Substitutions in a minibinder designed against FimV

The target is the type IV pilus assembly protein FimV from Accumulibacter sp., possibly a single domain of it.

Target sequence: MGYGRDSQAEEILLDTKHKDPGRHAIHLKLLEMYLAHTDAKPFLALAQELRAATGGVGADWEKAASMGRQLAPDNPLFGNPASHG

Starting binder sequence: SREELIRRIVRRIFEGQDPELVEIYIDILPKTPSLVEVFRKIRALVNLAGVTLDMAEKVAEGLEEVKGLASEEELRELRRIVEEVKEEARARQ

Modelled complex:
């Protein structure tokens, strides 16, 4: 992540996530940041972590999956909500 | 106390943000030992949020509330940080 002030924000959020991984608001904010900067590798790694923590269900996961489909629409990690209707 | 003052300042700066994020910020920022580092973190977090002129004003008000706790050298750096926040807010307008 090469964004000057954004890299400090990333550091703060990652440190906080490490200390309190149950606060999924941090995961979602980091995912938003990675999506905005099209950083696919850290996005996918964090999304996998969140999927494991949520079991791939719930509002937090669906927000993450929606972002993931914008970044990597063919990646099966995020599913396709239209295909299960 | 210094911690309660910082919590109040942070709540005011981020009051339009996700409340769960605000609770995280008030958990971590008051525990930061240096006022300069508190404001560096505030700068990073408001820029992440998409800093507005209103948020920048609240950061400046926060500086005025803590300046009695800062040395002359710290005040110089705190004012620089606040100016950077204001410039970023203006650039995003």
């Amino acid at each position: 992540m090469g964004y000057g002030r954004d890299s400090q924000a990333e550091e703060i959020l990652l440190d906080t996530k490490h200390k309190d991984p149950g606060r999924h608001a941090i995961h979602l904010k980091l995912l938003e940041m990675y999506l905005a900067h099209t950083d696919a590798k850290p996005f996918l790694a964090l999304a996998q972590e969140l999927r494991a923590a949520t079991g791939g269900v719930g509002a937090d996961w669906e927000k993450a999956a929606s972002m993931g489909r914008q970044l990597a629409p063919d990646n099966p990690l995020f599913g396709n909500p239209a295909s299960h209707g | 106390s210094r911690e309660e003052l910082i919590r109040r300042i942070v709540r005011r700066i981020f009051e339009g943000q996700d409340p769960e994020l605000v609770e995280i910020y008030i958990d971590i920022l008051p525990k930061t030992p240096s006022l300069v580092e508190v404001f560096r973190k505030i700068r990073a977090l408001v820029n992440l949020a998409g800093v507005t002129l209103d948020m920048a004003e609240k950061v400046a008000e926060g500086l005025e509330e803590v300046k009695g706790l800062a040395s002359e050298e710290e005040l110089r750096e705190l004012r620089r940080i606040v100016e950077e926040v204001k410039e970023e807010a203006r650039a995003r307008q």

All structures and outcomes described here are computed predictions, and none has been checked by experiment.

Round 1 combines E20Q and R43L. Binder E20 grazes target A25, while R43 rests against target R5 despite their shared positive charge. The variant is predicted to bind more weakly than the starting design, which remains the current lead. It has no reliable pose, so contacts cannot show which substitution is responsible.

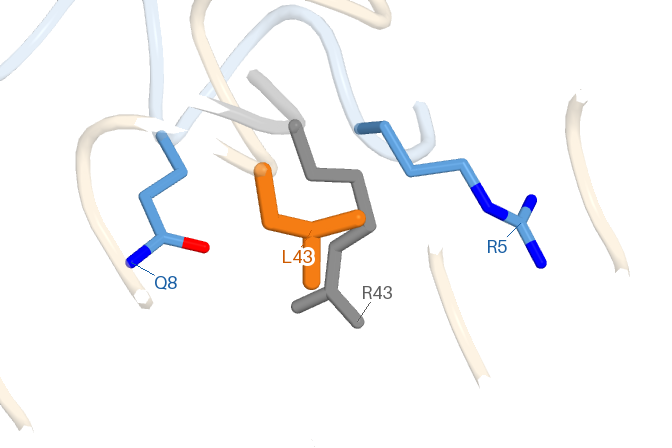
R43L beside target R5 and Q8, with the old side chain in gray, the new one in orange and target residues in blue. Only one of the repeated predictions is pictured each time, with dashes for its possible hydrogen bonds; the text counts only contacts that most of the models share.

Round 2 pairs R43Q with E84Q, neutralizing both the arginine beside target R5 and the glutamate that forms a salt bridge with it. Together they are predicted to be very damaging, and neither is kept. The binder's placement becomes uncertain. Losing the salt bridge may outweigh any relief from repulsion, although the effects cannot be separated.

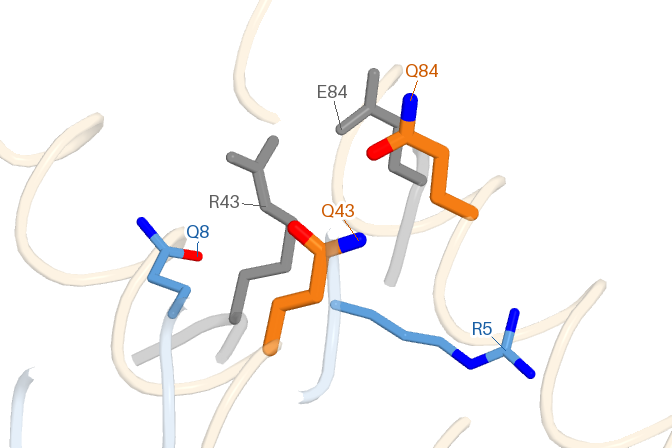
R43Q and E84Q with target R5 and Q8.

Round 3 introduces A49E in the binder's third helix, where the alanine makes no lasting target contact. This design is predicted to bind much more tightly and becomes the current lead. E49 forms a salt bridge with target K29, and binder L48 gains contact with target D6. The glutamate probably helps by giving a charged partner to a lysine already flanked by binder L21 and L48.

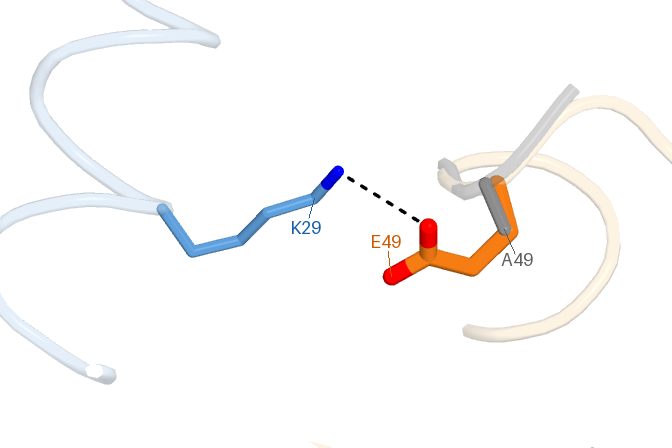
A49E with target K29.

In round 4, A44L enlarges a binder residue that sits against target Q8 and A9. The substitution is predicted to be very harmful and is dropped. Leucine keeps the Q8 contact but loses A9, while binder L48 trades target D6 for L13. The shift suggests that the helices meet too closely here to accommodate a larger side chain.

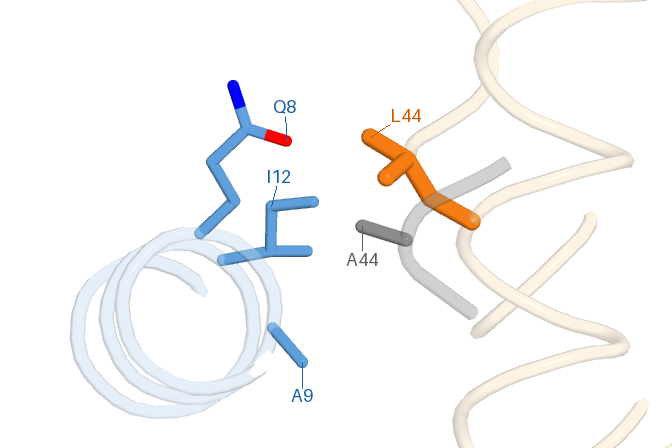
A44L with target Q8, A9 and I12.

Round 5 makes L21R and L48G. Binder L21 lies against target A25 and K29, and L48 against target D6, A9, K29 and M33. Predicted binding is far weaker, so both leucines stay. No dependable pose emerges. Glycine removes a broad nonpolar contact and can destabilize a helix, while arginine brings positive charge near K29; either could contribute.

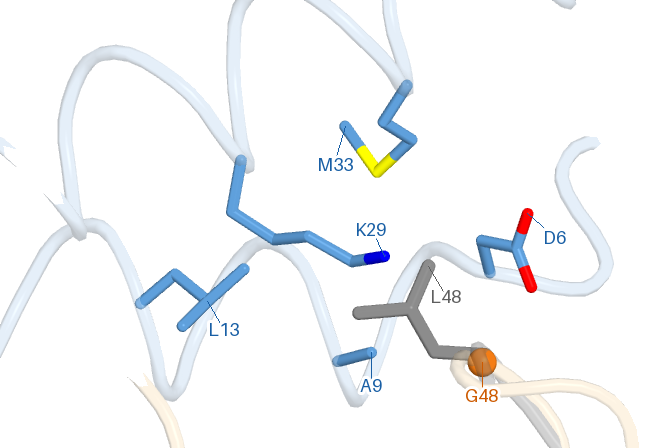
L48G, laid onto the earlier design's pose, with target D6, A9, L13, K29 and M33.

Round 6 tests K41Y, replacing a binder lysine that leans on target I12. Tyrosine is predicted to be highly damaging, and the current lead stands. The complex is too uncertain to assign new contacts, but a rigid ring may fit poorly where the flexible hydrocarbon stem of lysine can follow the surface.

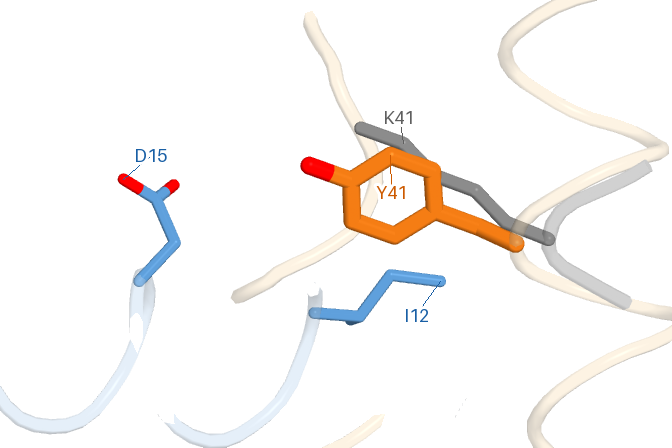
K41Y with target I12 and D15.

In round 7, E49T replaces the binder glutamate paired with target K29. The variant is predicted to bind much more weakly and is set aside. Its pose is unresolved. Short, uncharged threonine cannot form the salt bridge, which, together with round 3, supports the value of that charge pair.

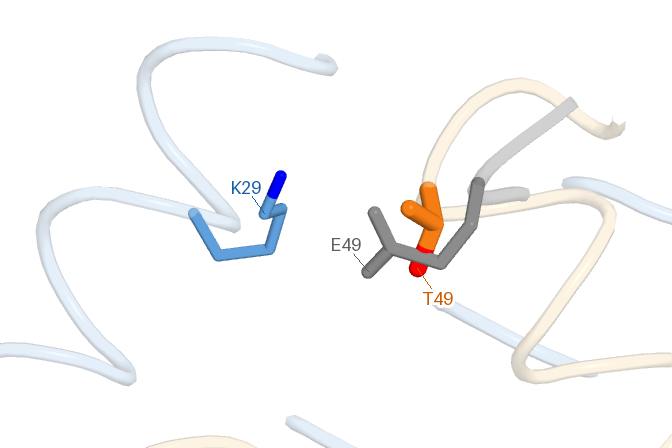
E49T with target K29.

Round 8 makes E20S at a binder position that only brushes target A25. The substitution is predicted to be harmless but brings no clear gain, so E20 is retained. Serine makes the same marginal contact, suggesting that the interface depends little on the length or charge of the glutamate.

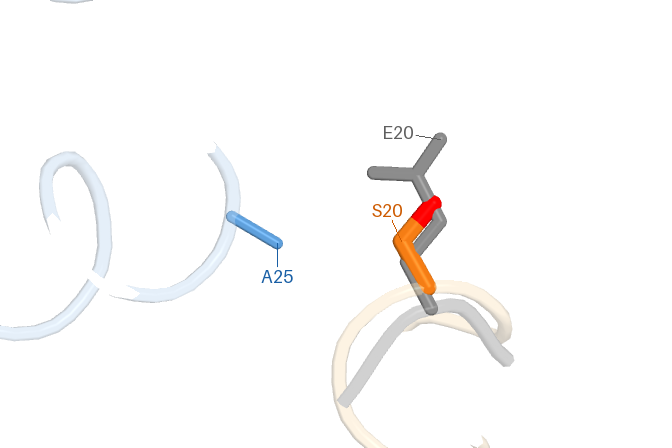
E20S with target A25.

Round 9 shortens a binder side chain that contacts target I12, through L45A. A very harmful effect is predicted, and leucine stays. The model cannot place this variant with confidence; alanine plausibly leaves a gap in the nonpolar packing.

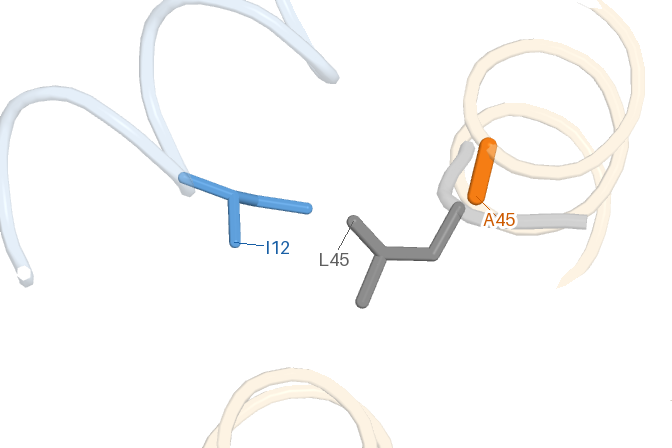
L45A with target I12.

Round 10 combines E23R and I24L in the binder's second helix. Binder E23 lightly touches R23 in a target loop, and I24 rests on target R23 and I26. The pair is predicted to be advantageous, and both enter the current lead. The binder's new arginine makes a backbone hydrogen bond with target R23, while L24 keeps the contacts of isoleucine. The hydrogen bond or a better fit of leucine could explain the gain.

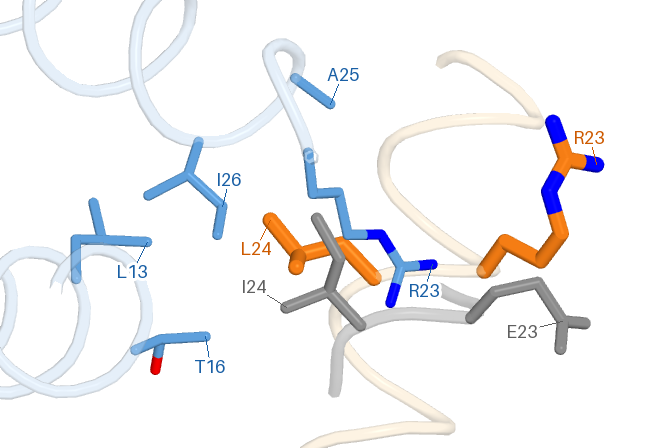
I24L and E23R with target L13, T16, R23, A25 and I26.

Round 11 applies L24I and V38I. Binder L24 contacts target R23 and I26, whereas V38 has no persistent target contact. This variant is predicted to bind more weakly and is not carried forward. I24 adds target A25 to its contacts, I38 stays off the target, and binder L45 regains packing against target I12 that had faded in the current lead. These contacts do not explain the decline. Leucine may suit position 24 better, but V38I could also be the cause.

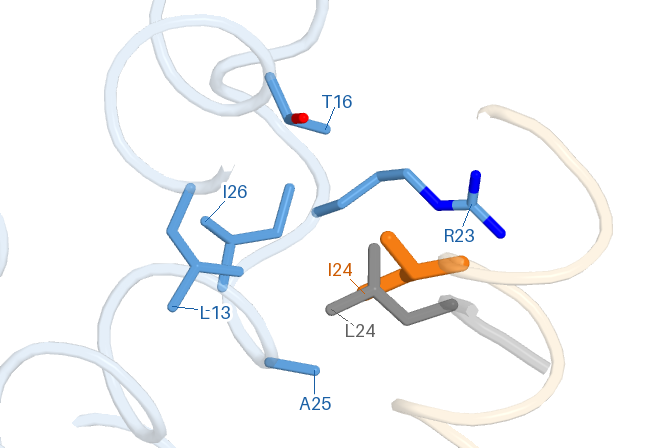
L24I with target L13, T16, R23, A25 and I26.

Round 12 tests L45Y, where the binder leucine now only skims target A9. The substitution is predicted to be severely damaging and is discarded. No trustworthy pose is obtained. Since alanine also fares badly, the position seems to need a medium-sized nonpolar side chain, perhaps partly to support the binder's own fold.

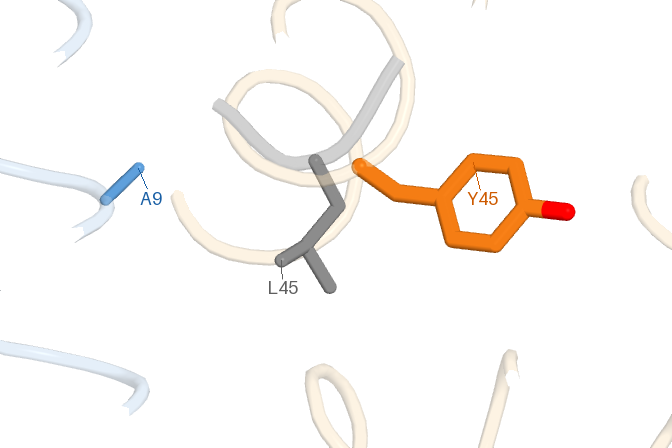
L45Y with target A9.

Round 13 joins R40I with L48K. Binder R40 is in slight contact with target Q8, and L48 covers target A9, K29 and M33. Much weaker binding is predicted, leaving the current lead unchanged. The binding mode is unclear. Lysine would put a positive charge on a largely nonpolar patch beside K29, though R40I may share responsibility.

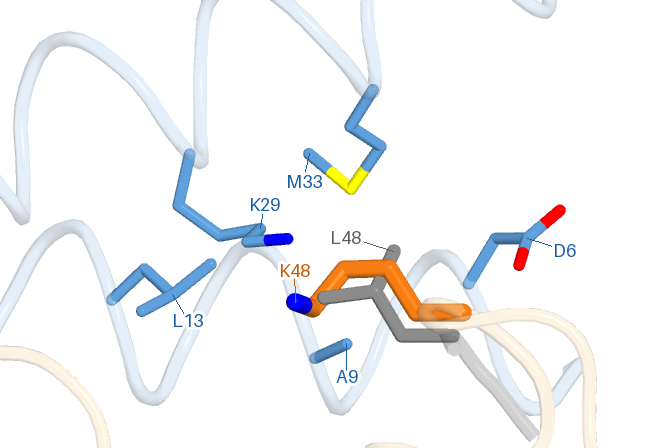
L48K with target D6, A9, L13, K29 and M33.

Round 14 introduces P30V in the binder's second helix, where the proline has no stable target contact. The substitution is predicted to be helpful and joins the current lead. Valine does not engage the target either, so contacts offer no explanation. Restoring the backbone amide hydrogen that proline lacks may steady the helix.

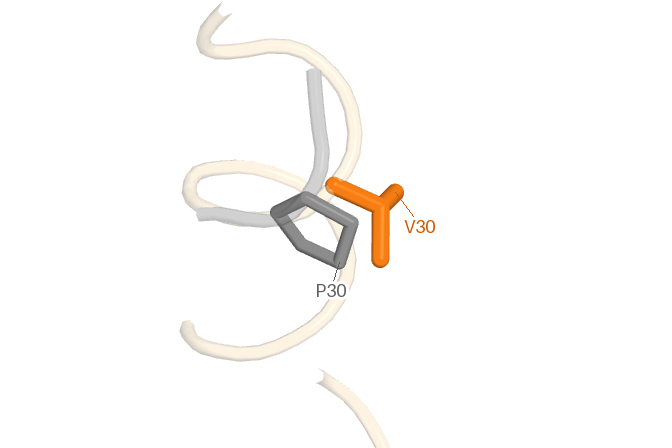
P30V, with no target residue close enough to be drawn.

Round 15 combines A44R and E88V. Binder A44 sits against target Q8 and A9, and E88 supplies the salt bridge to target R5 in the current lead. The combination is predicted to be very harmful and is rejected. The pose is poorly defined. Crowding at position 44 would agree with round 4, but losing the salt bridge could matter too.

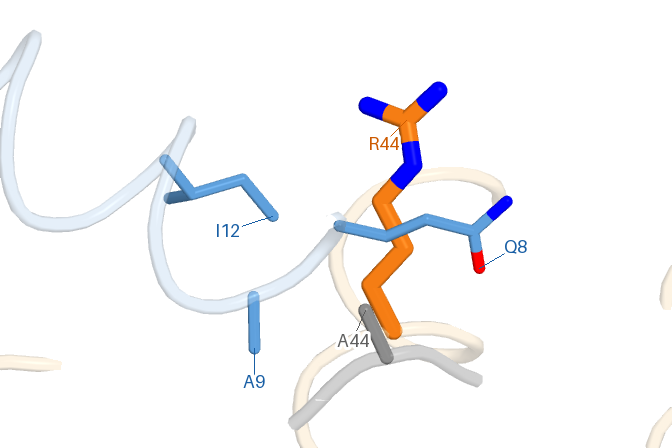
A44R with target Q8, A9 and I12.

Round 16 makes D27E and L48K. Binder D27 forms a salt bridge with target R23, and L48 contacts target D6, A9, K29 and M33. The variant is predicted to bind far more weakly, and neither substitution is adopted. It lacks a credible pose. The recurrence of a large loss with L48K points toward the lysine, although the longer acid at position 27 might also disturb its salt bridge.

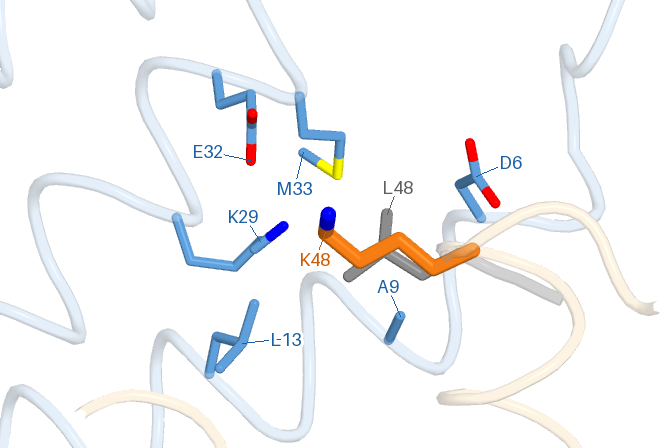
L48K, laid onto the earlier design's pose, with target D6, A9, L13, K29, E32 and M33.

The best design overall comes from round 14 and carries E23R, I24L, P30V and A49E. It has a confidently modelled interface and is predicted to bind much more tightly than the starting design.

Final binder sequence: SREELIRRIVRRIFEGQDPELVRLYIDILVKTPSLVEVFRKIRALVNLEGVTLDMAEKVAEGLEEVKGLASEEELRELRRIVEEVKEEARARQ

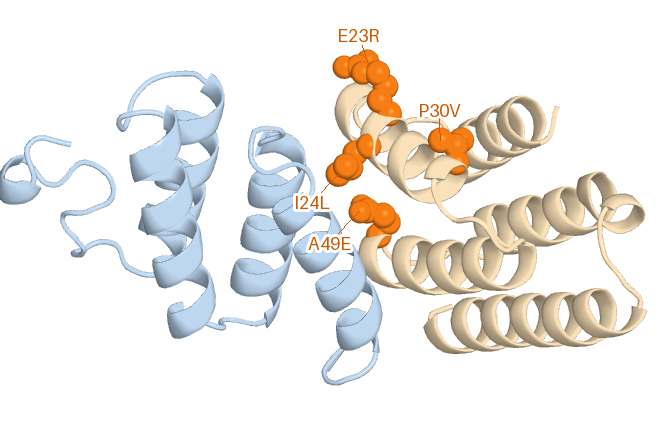
The whole final complex, with the target in pale blue, the binder in pale orange and side chains that differ from the start as orange spheres.

The predictions favor a binder with close nonpolar packing and acidic partners for the target's basic residues. Glutamate at binder position 49, paired with target K29, has the clearest support. Binder D27 pairs with target R23 and E88 with target R5, though neither is varied alone. The packing comes from binder L48 on target D6, A9, K29 and M33, L21 on target K29, L24 on target R23, A25 and I26, and the untested I28 on target I12 and T16.

The predictions also favor a small alanine at binder position 44, flexible lysine at 41 against target I12, leucine at 45 and valine over proline at 30, while position 20 tolerates serine. They argue against added bulk at 44, tyrosine at 41 or 45, alanine at 45 and losing the charge at 49. Glycine or lysine at 48 and removal of an acid facing target R5 also appear unfavorable, although these changes occur only alongside other substitutions.